# Changing a minibinder against a single-stranded DNA-binding protein

The binder covers a surface made mostly of β-strands, where hydrophobic side chains lie among charged ones. That surface belongs to single-stranded DNA-binding protein 1 from *Clostridium acetobutylicum*.

Target sequence: MNKILLIGRMTKNPSIKQIETTGNNRCNFTIAVNRRVRNTNGENEADFIPVTVWGKTAENVARYMKKGYLVGVSGRLQVRTYQDVDGNRKYITEVVGEEVQFLETKKEAV

Starting minibinder, 85 residues: GLFTEEQIGSVRMILQVYPAKNGTWTVEFRYISTDPHGEETEIAAFIRQPTKKAAKKVAKIIRKFAKRVAKKMAAEIAEEAAALQ

All structures here are predicted, and every outcome is computed from their interfaces rather than measured. Each design is compared with the parent sequence, the best one up to that point.

## I61→T + E76→Y + E80→V

Q: What do these three changes in the binder's helix do?

A: Together they are predicted to be harmless, with no gain, so the parent sequence stays. T61 keeps I61's contact with target L103 but loses target E104. Y76 rests against target K3, replacing a salt bridge, and position 80 loses a marginal contact with target M1. The lost contacts do not explain the unchanged outcome.

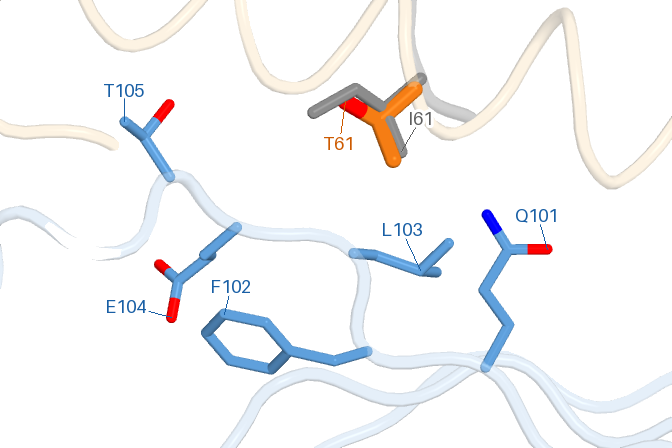
I61→T beside target L103 and E104, with the old side chain gray, the new one orange and target residues blue. Each close-up shows one of several predicted models, with close polar atoms joined by dashes; only those that persist from model to model count as bonds in the text.

## F46→N + Q49→R + I62→S

Q: How do two changes in binder strand 4 and one in the helix fare?

A: The set is predicted to be helpful and is carried forward. The binder shifts, and R49 forms a salt bridge with target E104 where glutamine made a hydrogen bond, despite lying near target R9. N46 loses phenylalanine's contacts with target N34, R35 and R36, while S62 only grazes target L103. The salt bridge may outweigh these losses, but this design cannot separate the changes.

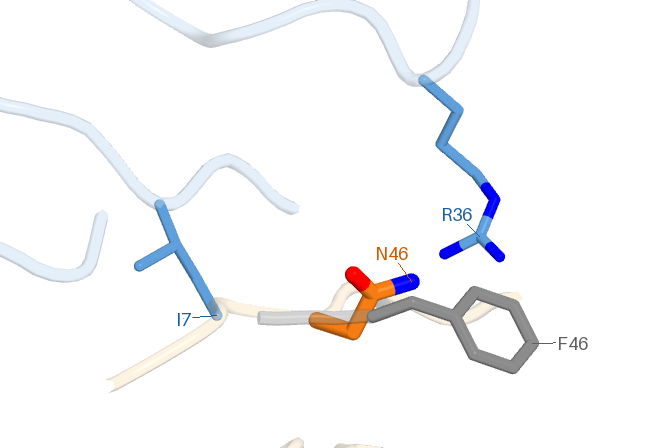
F46→N near target I7 and R36, with the old binder laid onto the new pose.

## A45→H

Q: What follows when histidine replaces this strand 4 alanine?

A: The change is predicted to be very harmful. A45 sits against target L5 and I7, and with histidine the binder cannot be placed reliably. A larger, polar ring probably fits poorly against this hydrophobic patch.

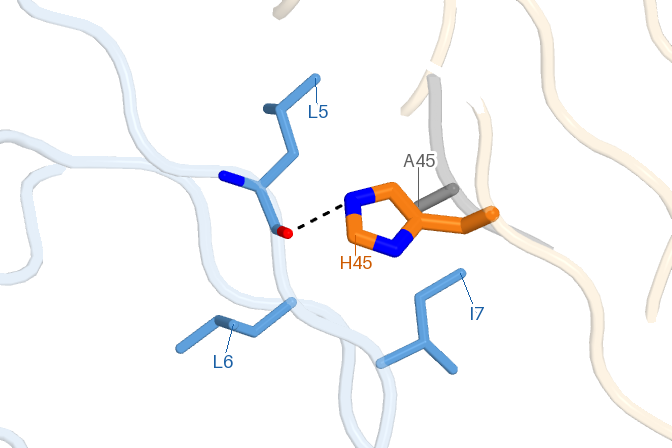
A45→H with target L5, L6 and I7.

## V58→L

Q: Does an extra carbon at this helix position matter?

A: It is predicted to be harmless but no better, and valine stays. Leucine keeps the contact with target L103 and also reaches target L70, so there seems to be spare room here, with little reward for filling it.

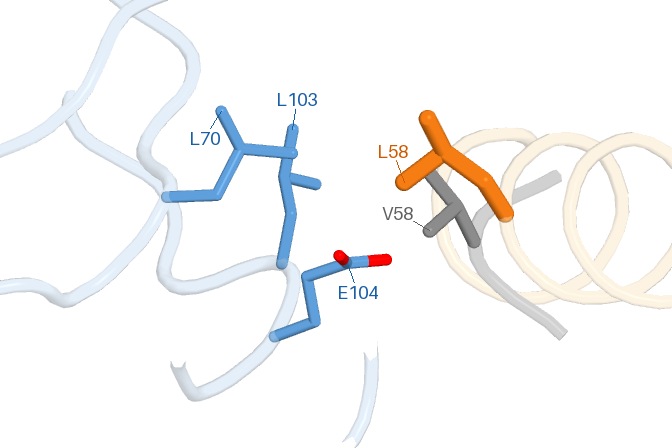
V58→L with target L70, L103 and E104.

## K57→R

Q: What comes of exchanging one positive side chain for another in the helix?

A: The exchange is predicted to be slightly helpful and is kept. K57 has no steady partner in the parent sequence, whereas arginine donates a hydrogen bond to the backbone of target E108. Its longer reach may account for the gain.

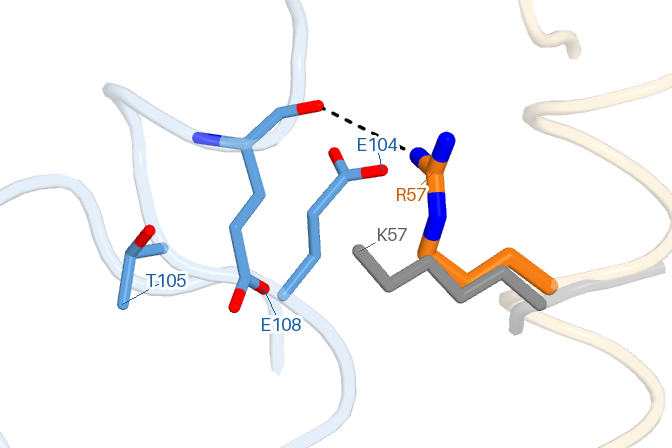
K57→R with target E104, T105 and E108.

## A45→H

Q: How does histidine fare with binder R57 in place?

A: Again it is predicted to be very harmful. Alanine's fit against target L5 and I7 gives way to an uncertain binding arrangement. The added hydrogen bond from the helix apparently cannot compensate.

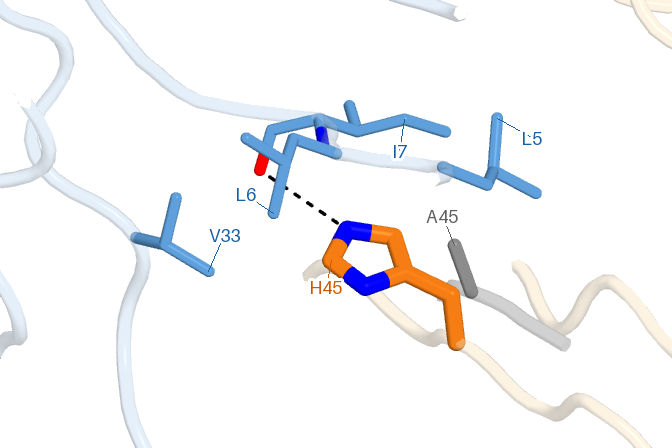
A45→H with target L5, L6, I7 and V33.

## I61→R

Q: What happens when a hydrophobic helix residue becomes charged?

A: Arginine is predicted to be helpful and joins the parent sequence. Isoleucine touched only target L103. Arginine lies against target F102 and L103, hydrogen-bonds to the L103 backbone and forms a salt bridge with target E108. Its long hydrocarbon stem seems to preserve the packing while its tip adds polar contacts.

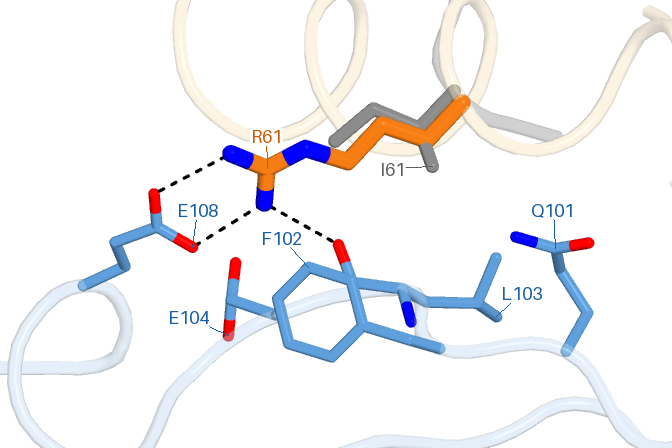
I61→R with target F102, L103 and E108.

## S33→W + A45→F + R49→Y

Q: What do three new aromatic rings on the binder's strands do?

A: They are predicted to be very harmful, leaving no dependable model of the complex. In the parent sequence, S33 skims target M1, A45 meets target L5 and I7, and R49 pairs with target E104. Crowding at 45 and the loss of charge at 49 are both plausible causes.

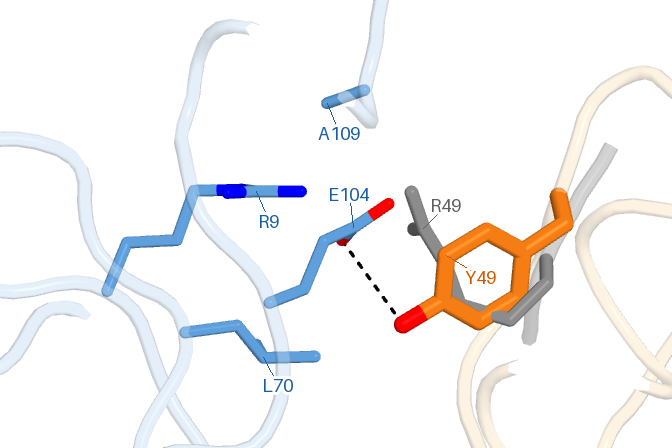
R49→Y with target R9, L70, E104 and A109.

## A45→F + V58→M + R68→H

Q: How does phenylalanine at 45 fare alongside two helix changes?

A: This combination too is predicted to be very harmful, and the binder's placement is unresolved. It alters V58, which touched target L103 and E104, and removes R68, which bonded to target E99 and Q101. Both designs containing F45 fare badly, which suggests crowding, though neither isolates it.

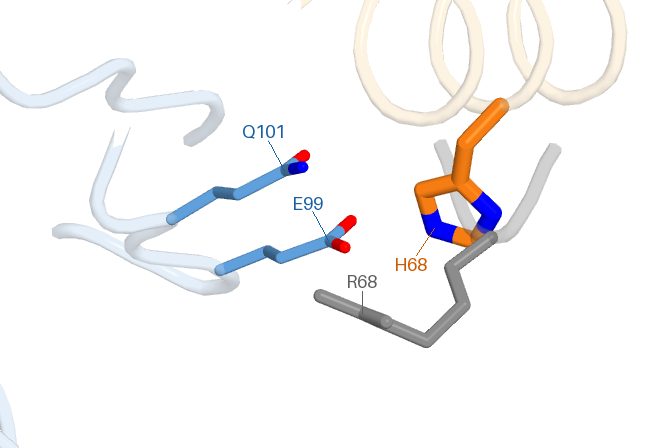
R68→H with target E99 and Q101.

## F29→L + K72→E

Q: What results from a smaller side chain in strand 3 and a charge reversal in the helix?

A: The pair is predicted to be slightly helpful, and both are kept. Binder position 29 moves its contact from target I7 to L5. K72 lay against target E98, whereas E72 forms a salt bridge with target K3 but sits near the acidic target E98 and E99. Repulsion may limit the gain, and each change's share is unknown.

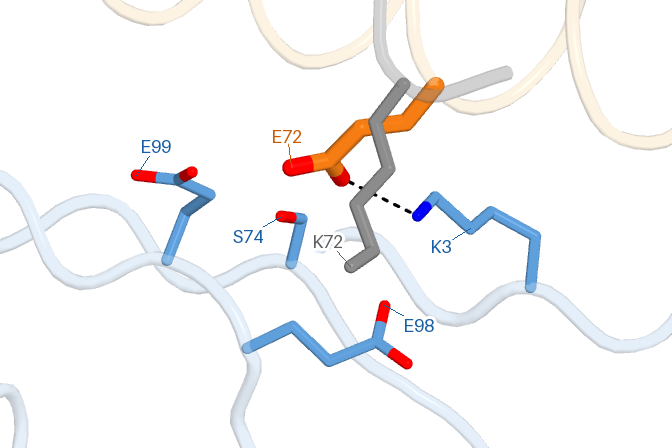
K72→E with target K3, S74, E98 and E99.

## A45→H

Q: With leucine now at binder position 29, what does histidine at 45 do?

A: It is still predicted to be very harmful. The binder shifts, and H45 touches target L70 instead of L5, L6 and I7. Binder L29 and Y31 also lose target L5, as though the ring pushes the sheet off its patch.

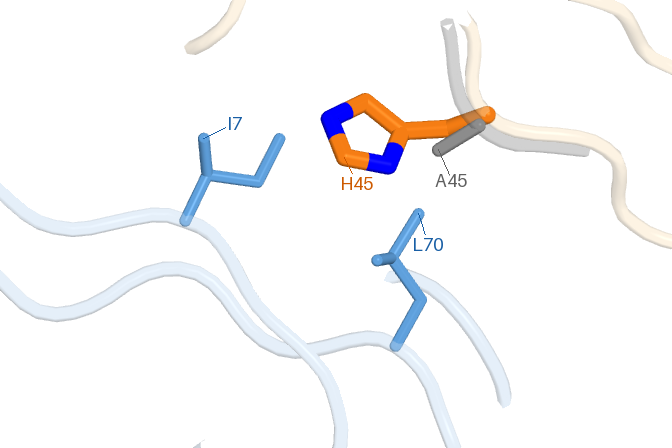
A45→H near target I7 and L70, with the old binder laid onto the new pose.

## R49→Q

Q: What does returning position 49 to glutamine do?

A: The return is predicted to be harmful. Arginine's salt bridge to target E104 and hydrogen bond to the backbone of target A109 give way to glancing contacts. Binder R57 also loses target E104 and E108, suggesting that R49 helps hold the target's C-terminal stretch against the binder.

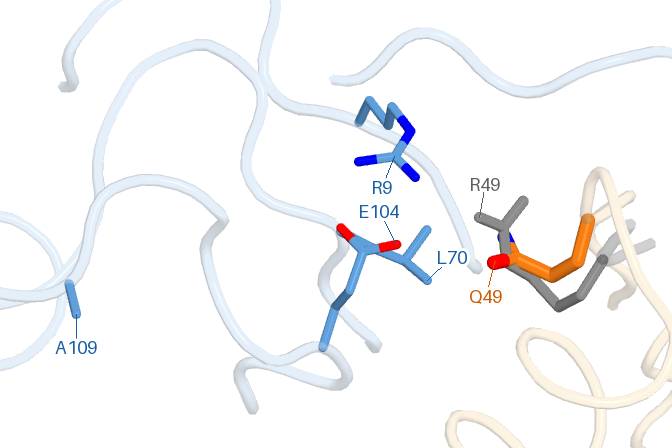
R49→Q with target R9, L70, E104 and A109.

## A45→L

Q: How does a larger aliphatic side chain fare at 45?

A: Leucine is predicted to be harmful, though less so than histidine. It keeps alanine's contacts with target L5, L6 and I7, but binder L29, I43 and I47 lose target L5, K3 and I7, respectively. The chemistry seems suitable, while the bulk probably holds its neighbours away.

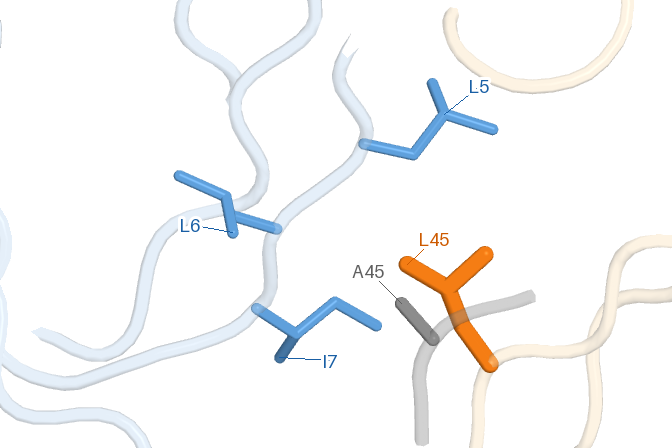
A45→L with target L5, L6 and I7.

## A45→H + N46→F

Q: What happens when these strand 4 neighbours change together?

A: The pairing is predicted to be very harmful. The binder adopts a different pose, with H45 against target I7 and L70 and away from target L5 and L6. F46 makes a backbone hydrogen bond to target R9. Histidine is the likely cause, given its effect alone.

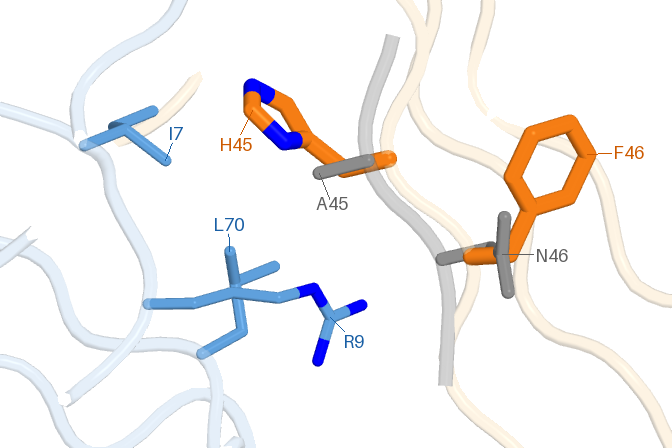
A45→H + N46→F near target I7, R9 and L70, with the old binder laid onto the new pose.

## N46→F

Q: What does phenylalanine at 46 do by itself?

A: Alone it is predicted to be slightly helpful, and it is kept. Asparagine only brushed target I7 and R36, while the ring lies against target R35 and R36, whose long side chains offer a packing surface. The earlier gain from F46→N + Q49→R + I62→S therefore probably came despite the asparagine.

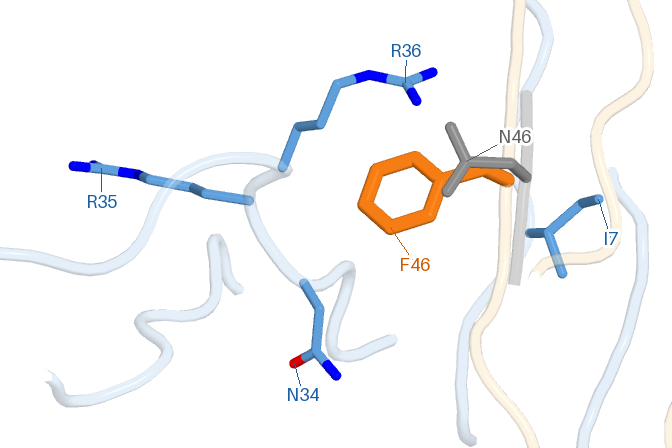
N46→F with target I7, N34, R35 and R36.

## R49→Q

Q: How does glutamine at 49 fare with binder F46 restored?

A: Here it is predicted to be very harmful. Without arginine's bonds to target E104 and A109, no reliable placement emerges. This supports a central role for R49, although the contacts do not explain why the penalty is larger than before.

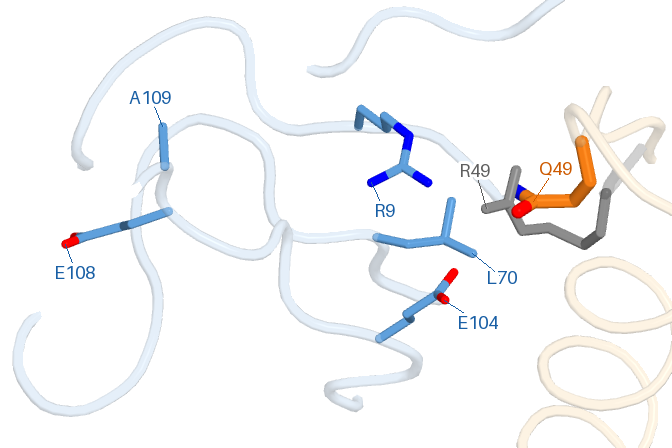
R49→Q with target R9, E104, E108 and A109.

## What this target wants from a binder

The best design carries F29→L + Q49→R + K57→R + I61→R + I62→S + K72→E. It is predicted to be far better than the start, with a confidently modelled interface.

Final sequence: GLFTEEQIGSVRMILQVYPAKNGTWTVELRYISTDPHGEETEIAAFIRRPTKKAAKRVAKRSRKFAKRVAKEMAAEIAEEAAALQ

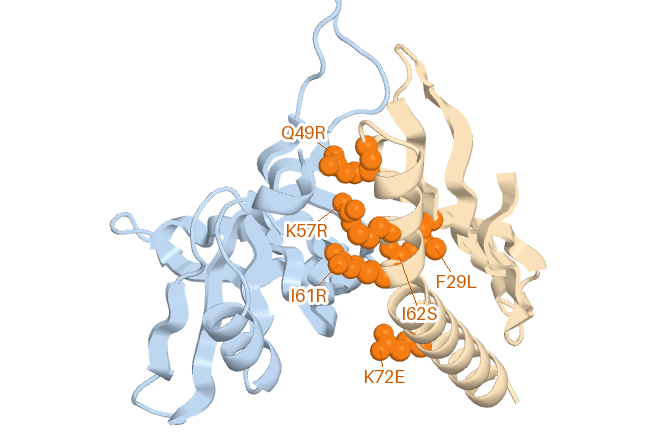
The final complex, with the target pale blue, the binder pale orange and side chains that differ from the start as orange spheres.

The predictions favor a close hydrophobic fit over target L5, L6 and I7, with a small alanine at binder position 45 and L29, Y31, I43 and I47 around it. An aromatic ring at 46 adds a little against target R35 and R36. On the binder's helix, F65 covers target L5 and G72 through S74, and R68 bonds to target E99 and Q101, though neither is tested alone. Position 58 accepts valine or leucine.

Toward the target's acidic C-terminus, the predictions favor arginines at binder positions 49 and 61 and, more modestly, 57. Together these reach target E104, E108 and the nearby backbone. The changes to avoid are added bulk at 45, especially a ring, and the loss of arginine at 49.